Fitting an antibody to a charged and greasy face of pro-neuregulin-1

A surface that mixes charge with grease poses an awkward problem for an antibody. Charged groups give up their water reluctantly, nonpolar patches need a close fit, and the long side chains of lysine and arginine have some of both characters. This site on an avian pro-neuregulin-1-like protein had all of these, spread over strands, loops and a short helix.

The target sequence: PPKLKEMKNQEAAVGQKLVLRCETTSEYPALRFKWLKNGKEITKKNRPENIKIPKKQKKYSELHIYRATLADAGEYACRVSSKLGNDSTKASVIITDTNESTSKIPASTEGTKTSS

The starting antibody Fv: VH: EVQLQQSGPELVQPGASVKISCKTSGYNILALEIHWVKQSHGKSLEWIGGILAAIGKTSYKQSFKDKATLTVDKSSSTAYMELNSLTSEDSAVYYCATNTFEYWGQGTLVTVSA VL: DILLTQSPAILSVSPGERVSFSCRASQSVSDYLHWFQQRINGSPRLLIEYASTLASGIPSRFSGSGSGTDFTLTINSVESEDIADYYCQQIKSEPYTFGSGTKLEIK

In silico complex, binder last:
């Protein structure tokens, strides 16, 4: 079954760009990637205009957040699937307002992997 | 480690309101969506609604829109649910849970008795 | 709302036996189906996320399968600490819904 690298938690200010990369440890055939926010799949129907998911590469998929807003904060997960199995990884995203940056100084946790 | 600590049990009279707290630790609340779930004695779980802590955006199951109000105090890392106009049908254990329901509070028993 | 039907209501098995729990959705939820264990006086505990992924810290005797409308939770060799109620939950669309539960008893 495919196995994903851990994604790191990220923190950015309003207006900045973020990129999350979901990458396998080795090459696997016929991988499919899904991106989720707070457990909900990010689809063309529900995707905010500032989020792009470029065409996947052989070992990875990326989720790009342009001009981040406070609404973009949350837990982002990537699930990969194949005939041989599935894996997932996740990371928290914290967005701070530059006018309030000093009030948001807690350290983020490292991302976690939840595969079996 | 993520922990959700809920306020203690409530014994209240019909028609009253109650406000249940859910204090988070071990995770930055600005990355959380907090969900609330009702469980009547010996029965299944019922999703009430959720709140995106960073901006206070809420969603509710339709049957709870006039019953429950969800809020978050970011400075204390605490989510709240207020239940109004209580009746005996509101007697239940209420849980808070994180984004994907991976972490749950210990539950708050609300008993409504005349 | 998406209705989740769990059957049977009660499973009674001997230690070491294999047991399977069924959850059927009234419409497709793809693989957005979680399984929870709830022991007496306890909070729900996530066992399986997204139909088949074992949650962190959960013993490998637990497994999940299915997609779309029919889902199965399996315990390969039941242990006494597995006495609990088991619930499925869909998170495909709001309102999120839970099944009515299956109680596992050990003879």
């Amino acid at each position: 079954p495919p196995k994903l690298k851990e994604m790191k938690n990220q923190e950015a200010a309003v207006g900045q760009k973020l990129v999350l990369r979901c990458e396998t440890t080795s090459e696997y055939p016929a991988l499919r990637f899904k991106w989720l926010k707070n457990g909900k799949e990010i689809t063309k129907k529900n995707r905010p205009e500032n989020i792009k998911i470029p065409k996947k590469q052989k070992k990875y998929s990326e989720l790009h957040i342009y001009r981040a807003t406070l609404a973009d904060a949350g837990e982002y997960a990537c699930r990969v699937s194949s005939k041989l199995g599935n894996d997932s990884t996740k990371a928290s995203v914290i967005i701070t307002d530059t006018n309030e940056s000093t009030s948001k100084i807690p350290a983020s946790t490292e991302g976690t992997k939840t595969s079996s | 480690e993520v922990q959700l600590q809920q306020s203690g049990p409530e014994l209240v009279q019909p028609g009253a309101s109650v406000k249940i707290s859910c204090k988070t630790s071990g995770y930055n609340i600005l990355a959380l969506e907090i969900h609330w779930v009702k469980q009547s004695h010996g029965k299944s779980l019922e999703w009430i609604g959720g709140i995106l802590a960073a901006i206070g955006k809420t969603s509710y199951k339709q049957s709870f829109k006039d019953k429950a109000t969800l809020t978050v105090d970011k400075s204390s890392s605490t989510a709240y649910m207020e239940l109004n106009s209580l009746t005996s049908e509101d007697s239940a254990v209420y849980y808070c849970a994180t984004n994907t329901f991976e972490y749950w509070g210990q539950g708050t028993l609300v008993t409504v008795s005349a | 709302d998406i209705l989740l039907t769990q059957s049977p209501a009660i499973l009674s098995v001997s230690p070491g036996e294999r047991v399977s729990f069924s959850c059927r959705a009234s419409q497709s939820v793809s693989d957005y189906l979680h399984w929870f264990q709830q022991r007496i006086n306890g909070s729900p505990r996530l066992l399986i996320e997204y139909a088949s992924t074992l949650a962190s810290g959960i013993p490998s005797r637990f497994s999940g399968s299915g997609s779309g409308t029919d889902f199965t939770l399996t315990i390969n060799s039941v242990e006494s600490e597995d006495i609990a109620d088991y619930y499925c939950q869909q998170i495909k669309s709001e309102p999120y819904t839970f099944g009515s539960g299956t109680k596992l008893e050990i003879k």

Nothing here was measured: the structures were modelled, and the effect of each sequence change was inferred from how a structure prediction rated the interface. Numbering is sequential along each chain. Antibody residues are marked heavy or light, and all others belong to the target.

At the start, the heavy chain covered Leu70, Ala71, Gly74, Ser92 and Ile94, with polar links to Asn38, Glu75 and Lys90. The light chain met Leu36, Arg79 and the loop from Gly39 to Glu41. A script chose the substitutions, and each trial was compared with the parent sequence, the best design up to that point.

The first trial changed heavy leucine 52 to phenylalanine, and the variant showed better predicted binding. In CDR-H2, the leucine had only grazed Asn38, Ala71 and Ala73, whereas the ring rested on both alanines, whose small side chains probably left room for it. Heavy Ala31 gained a backbone hydrogen bond with Glu75 and light Tyr96 bonded to Lys40, although light Ile91 left Gly39. This became the parent sequence.

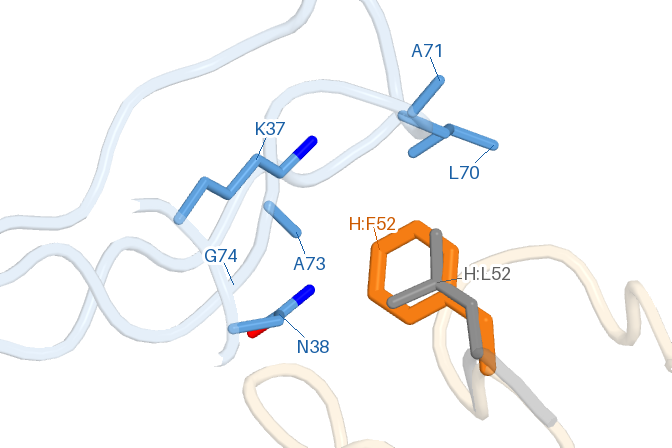
Heavy leucine 52 to phenylalanine near Asn38, Ala71 and Ala73, with the old side chain gray, the new one orange and target residues blue. The close-ups each come from a single predicted structure, whose polar contacts are dashed; the text counts only contacts that most of the models share.

With light tyrosine 32 changed to histidine, predicted binding trailed far behind that of the parent sequence. This CDR-L1 tyrosine had hydrogen-bonded to Glu41, which the shorter histidine may have been unable to reach. The variant had no reliable placement on the target, so its contacts could not be read.

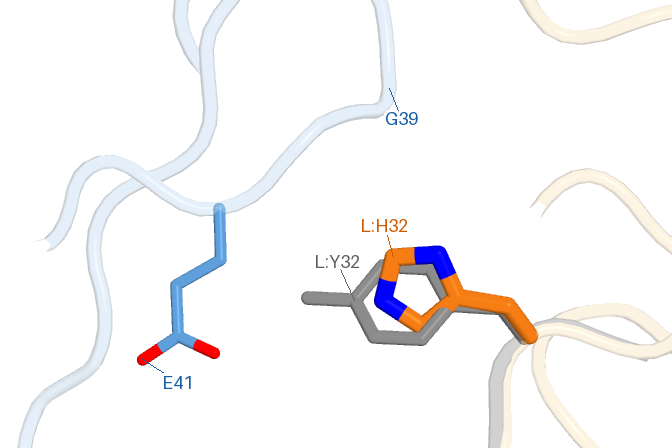
Light tyrosine 32 to histidine, overlaid on the earlier pose near Gly39 and Glu41.

Changing heavy tyrosine 27 to glycine and heavy isoleucine 29 to alanine made the antibody a much poorer predicted binder. In CDR-H1, the tyrosine had bonded to Glu75 and lain against Ser92, while the isoleucine had no steady target contact. Trimming both may have loosened the loop, but no dependable pose emerged and the blame could not be divided.

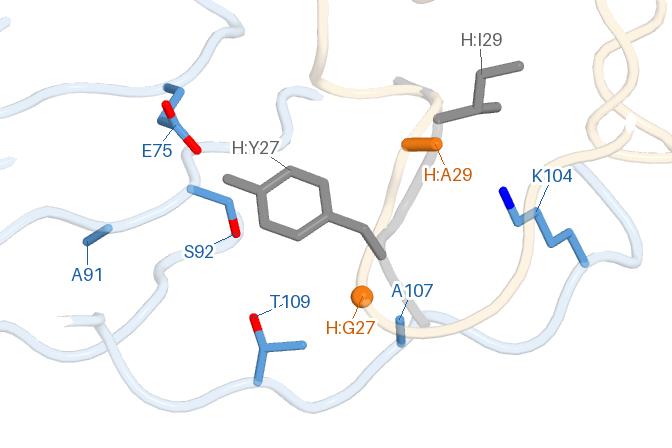
Heavy tyrosine 27 to glycine and isoleucine 29 to alanine, overlaid on the earlier pose near Glu75 and Ser92.

Following heavy isoleucine 55 to phenylalanine, the modelled complex showed severely impaired binding. Both CDR-H2 side chains sat against Leu70 and Ala71 on the helix, but the antibody shifted. The contacts alone did not explain the loss; the larger side chain may have been hard to accommodate.

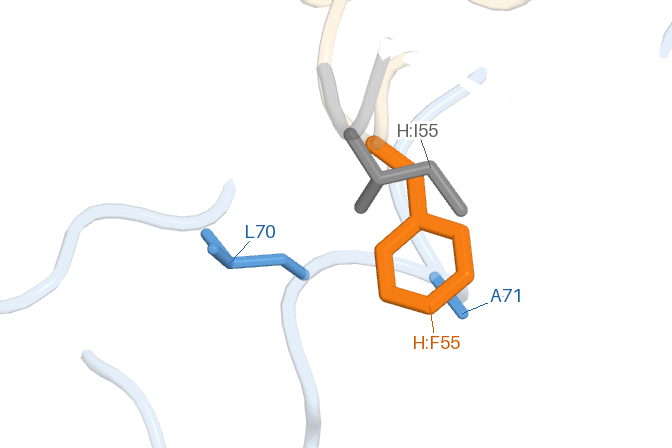
Heavy isoleucine 55 to phenylalanine beside Leu70 and Ala71.

The heavy leucine 30 to phenylalanine variant showed much poorer predicted binding. This CDR-H1 leucine had nestled against Ile94, while the ring merely brushed Ala73. The pose moved, heavy Tyr27 left Ser92, and heavy Ala31 lost its backbone bond with Glu75. Leucine's particular shape seemed to matter here.

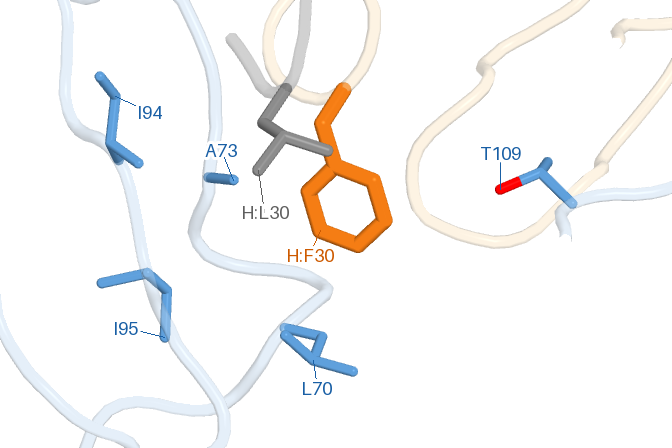
Heavy leucine 30 to phenylalanine near Ala73 and Ile94.

When heavy isoleucine 29 became leucine, predicted binding fell far below that of the parent sequence, and the pose was uncertain. Since the isoleucine had no steady hold on the target, contacts offered no explanation. An indirect effect on the shape of CDR-H1 was possible.

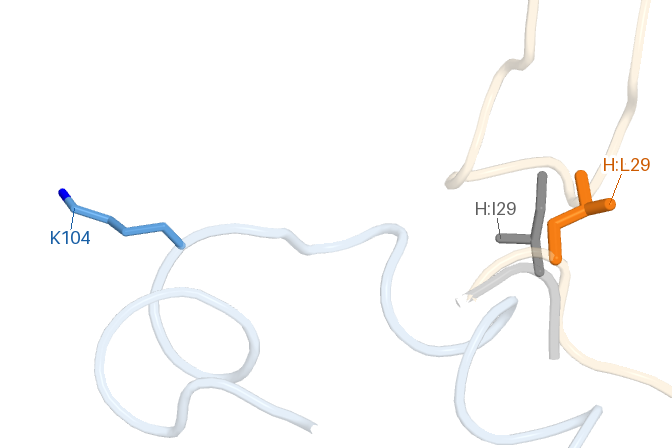
Heavy isoleucine 29 to leucine, with target Lys104 drawn.

Light threonine 53 to serine gave a roughly equivalent predicted binder. The CDR-L2 threonine had only skimmed Arg79, and serine made no lasting contact, so losing the methyl group apparently cost little. The parent sequence kept threonine.

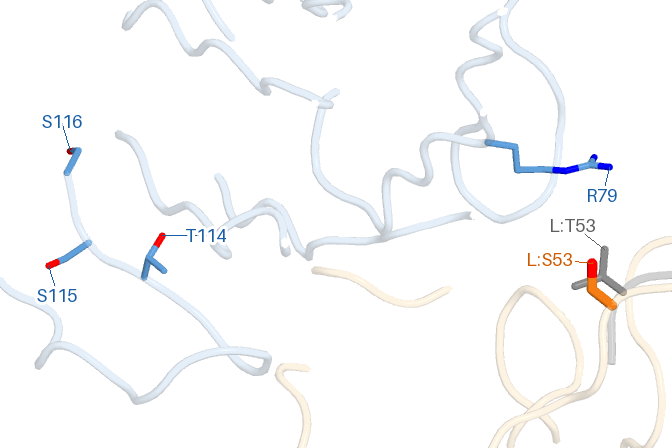
Light threonine 53 to serine near Arg79.

Following heavy isoleucine 29 to phenylalanine together with heavy glutamate 33 to isoleucine, the complex showed improved predicted binding. Heavy position 29 still made no steady target contact, and heavy Ile33 leaned on Asn38 as the glutamate had. The pose shifted, giving up heavy Ala31's bond with Glu75 and heavy Asn99's packing against Asn38. Removing a partly buried charge or reshaping CDR-H1 could have helped, but neither substitution was tested alone. Both were carried forward.

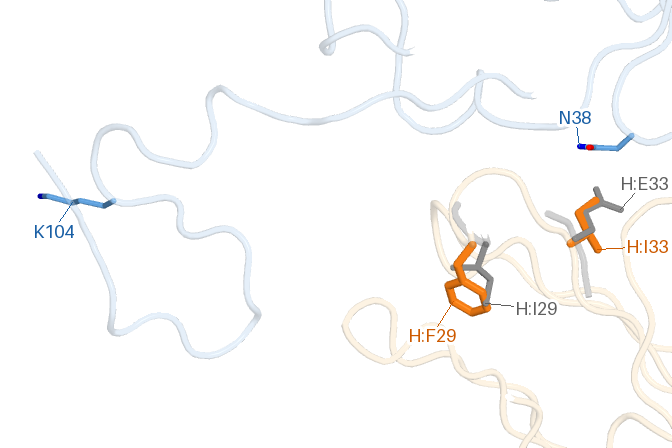
Heavy glutamate 33 to isoleucine and isoleucine 29 to phenylalanine, with Asn38 and Lys104.

The variant combining heavy phenylalanine 52 to isoleucine with light aspartate 31 to glutamine showed far poorer predicted binding. It removed both the ring on Ala71 and Ala73 and the CDR-L1 charge that paired with Arg79. The model could not place it with confidence, and either change might have been responsible.

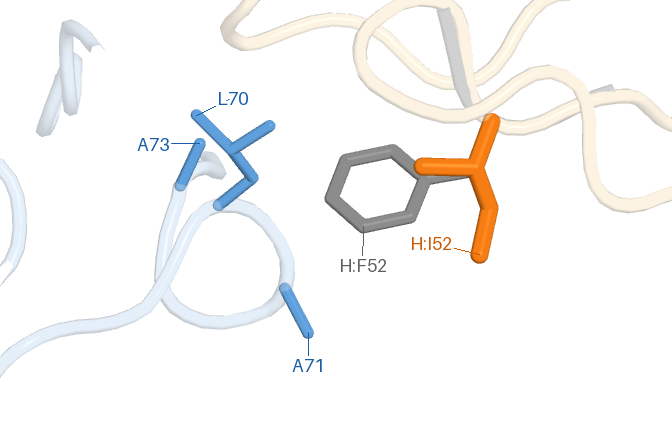
Heavy phenylalanine 52 to isoleucine, overlaid on the earlier pose near Leu70, Ala71 and Ala73.

Predicted binding by the heavy tyrosine 27 to serine variant resembled that of the parent sequence. Serine kept neither the hydrogen bond to Glu75 nor the contact with Ser92, so these looked dispensable in this background. With no gain, the tyrosine stayed.

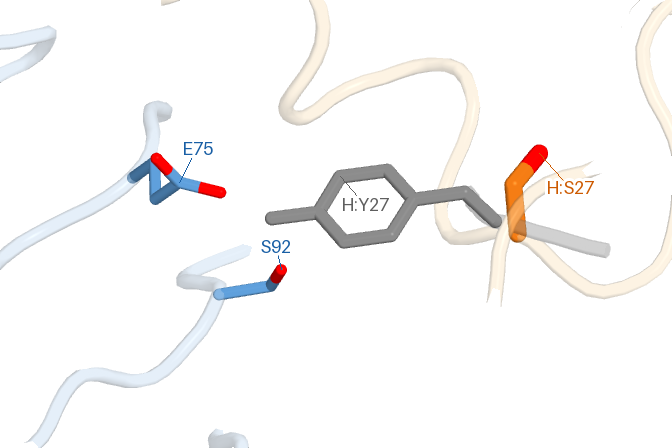
Heavy tyrosine 27 to serine near Glu75 and Ser92.

Heavy leucine 30 to isoleucine made the antibody a far poorer predicted binder. The isomer still touched Ile94, but the pose shifted and light Tyr96 no longer lay against Lys40. Branching closer to the backbone may have changed how the loop sat. As with phenylalanine, being hydrophobic was not enough.

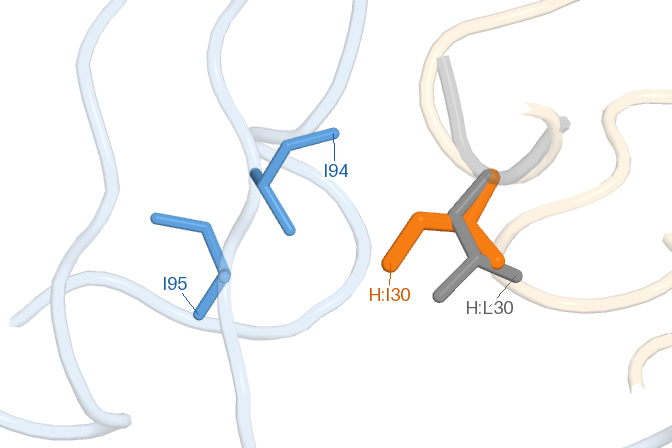
Heavy leucine 30 to isoleucine beside Ile94 and Ile95.

Following light aspartate 31 to tryptophan, the modelled complex showed improved binding. A salt bridge with Arg79 gave way to an indole lying across Lys34, Leu36 and Arg79. Such a ring suits both leucine and the long, positively tipped side chains around it. As the pose adjusted, light Glu49 in the framework took over the salt bridge, light Tyr32 settled against Lys40, and light Tyr50 reached Gly39. The antibody thus seemed to gain packing while keeping the arginine paired, and this became the parent sequence.

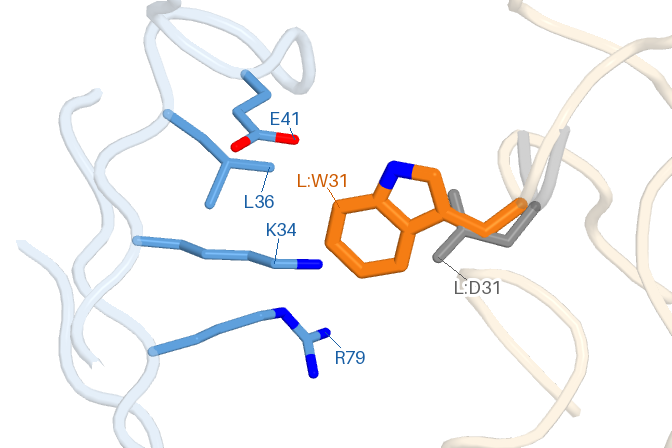
Light aspartate 31 to tryptophan near Lys34, Leu36 and Arg79, with the old antibody overlaid on the new pose.

The light tyrosine 50 to arginine variant showed much poorer predicted binding, with no trustworthy pose. This CDR-L2 tyrosine had covered Leu36, Gly39 and Arg79 and bonded to the Gly39 backbone. Losing the ring while placing a positive charge near Arg79 was a plausible cause.

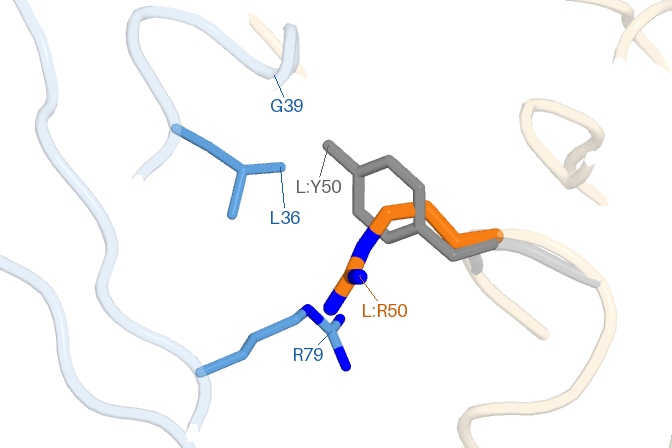
Light tyrosine 50 to arginine, overlaid on the earlier pose near Leu36, Gly39 and Arg79.

With heavy isoleucine 55 changed to histidine, predicted binding was close to that of the parent sequence. Histidine kept Leu70 but not Ala71. In the shifted pose, heavy Phe52 left both alanines and heavy Glu102 approached the like-charged Glu75. The contacts did not explain why this cost so little, though histidine is smaller than the phenylalanine tried earlier. Isoleucine was retained.

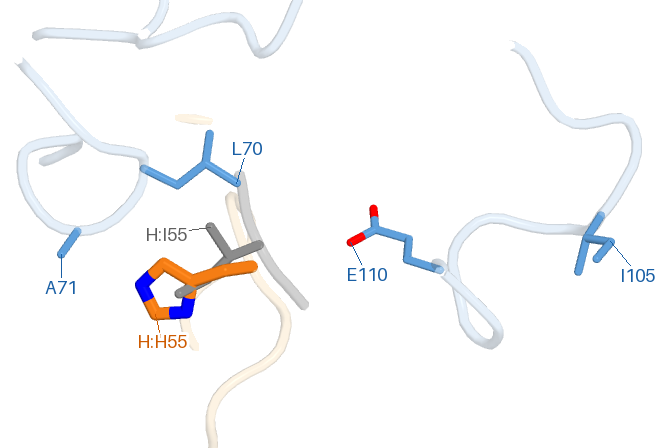
Heavy isoleucine 55 to histidine near Leu70 and Ala71.

Light tyrosine 50 to phenylalanine produced an about equally good predicted binder. The ring still covered Leu36, Gly39 and Arg79 without the hydrogen bond, suggesting that it mattered more than the hydroxyl. Elsewhere, heavy Thr100 met Asn38, heavy Glu102 neared Glu75, and light Tyr96 lost its bond to Lys40. The parent sequence was unchanged.

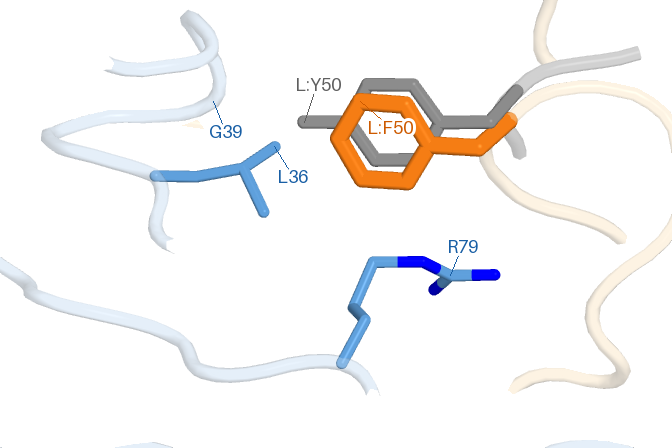
Light tyrosine 50 to phenylalanine against Leu36, Gly39 and Arg79.

Following heavy phenylalanine 52 to methionine, predicted binding was essentially unchanged, and the substitution was not kept. The pose moved and methionine only grazed Ala71 and Ala73, so close packing on the alanines could not fully explain phenylalanine's earlier advantage over leucine.

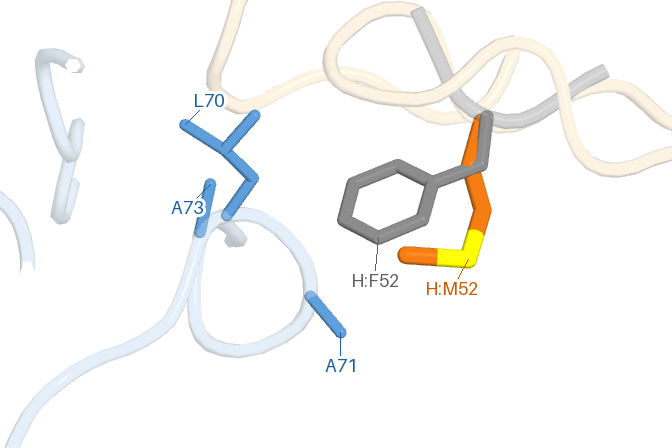
Heavy phenylalanine 52 to methionine near Leu70, Ala71 and Ala73.

The light tyrosine 32 to glutamate variant showed poorer predicted binding. Tyrosine had lain along Lys40 and bonded to the Glu41 backbone, while glutamate formed a salt bridge with Lys40 instead. Heavy Asn99 regained its packing on Asn38, but light Tyr96 lost its bond to the lysine. Like histidine, glutamate seemed unable to replace tyrosine's reach and broad ring.

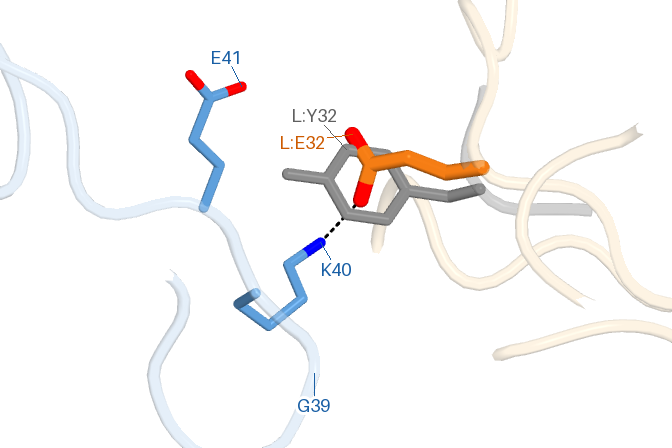
Light tyrosine 32 to glutamate beside Gly39, Lys40 and Glu41.

When heavy alanine 54 became threonine and light tryptophan 31 became lysine, predicted binding dropped far below that of the parent sequence, leaving no convincing pose. The CDR-H2 alanine had sat just within reach of Leu70 and Ala73, where threonine might crowd the fit. Lysine replaced the indole with a positive charge near Lys34 and Arg79. The two effects could not be separated.

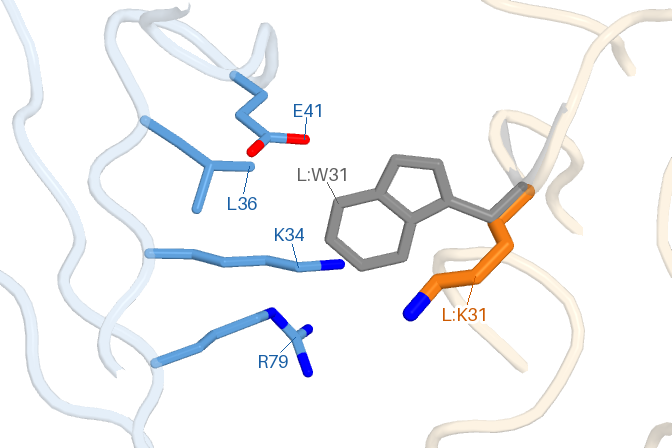
Light tryptophan 31 to lysine, overlaid on the earlier pose near Lys34, Leu36 and Arg79.

The best design overall carried heavy Phe29, Ile33 and Phe52 with light Trp31. Its interface was modelled with confidence, and its predicted binding was far better than that of the starting antibody.

Its sequence: VH: EVQLQQSGPELVQPGASVKISCKTSGYNFLALIIHWVKQSHGKSLEWIGGIFAAIGKTSYKQSFKDKATLTVDKSSSTAYMELNSLTSEDSAVYYCATNTFEYWGQGTLVTVSA VL: DILLTQSPAILSVSPGERVSFSCRASQSVSWYLHWFQQRINGSPRLLIEYASTLASGIPSRFSGSGSGTDFTLTINSVESEDIADYYCQQIKSEPYTFGSGTKLEIK

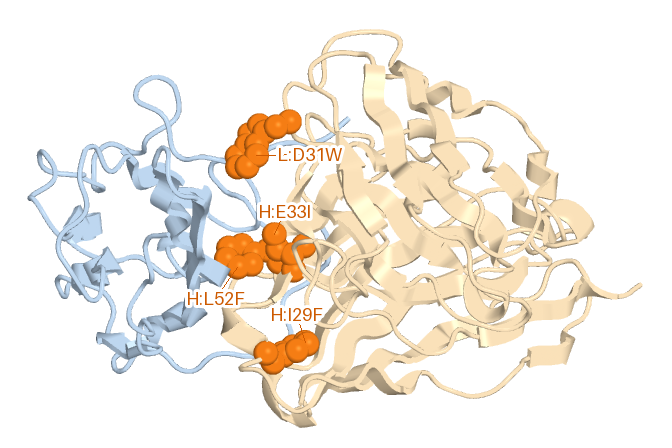
The final complex, with the target pale blue, the antibody pale orange and side chains that differ from the start as orange spheres.

For this target, the predictions favored aromatic rings on the light chain: tryptophan at light 31 over Lys34, Leu36 and Arg79, tyrosine or phenylalanine at light 50, and tyrosine at light 32 along Lys40 and Glu41. Polar links accompanied them, from light Glu49 and Thr53 to Arg79, light Ile91's backbone and Tyr96 to Lys40, heavy Asn99 to Asn38, and heavy Glu102 to Lys90.

On the heavy chain they favored specific nonpolar shapes: leucine at heavy 30 against Ile94, phenylalanine or methionine at heavy 52 by Ala71 and Ala73, and isoleucine at heavy 55 on the helix, where histidine was also tolerated. Heavy Phe29 and Ile33 were supported only as a pair, while heavy 27 and light 53 each accepted serine.

The predictions argued against positive charge facing Arg79, trading light Tyr32 for histidine or a salt bridge, and phenylalanine at heavy 30 or 55. They also warned against assuming that leucine and isoleucine are interchangeable in CDR-H1, even at a position with no steady target contact.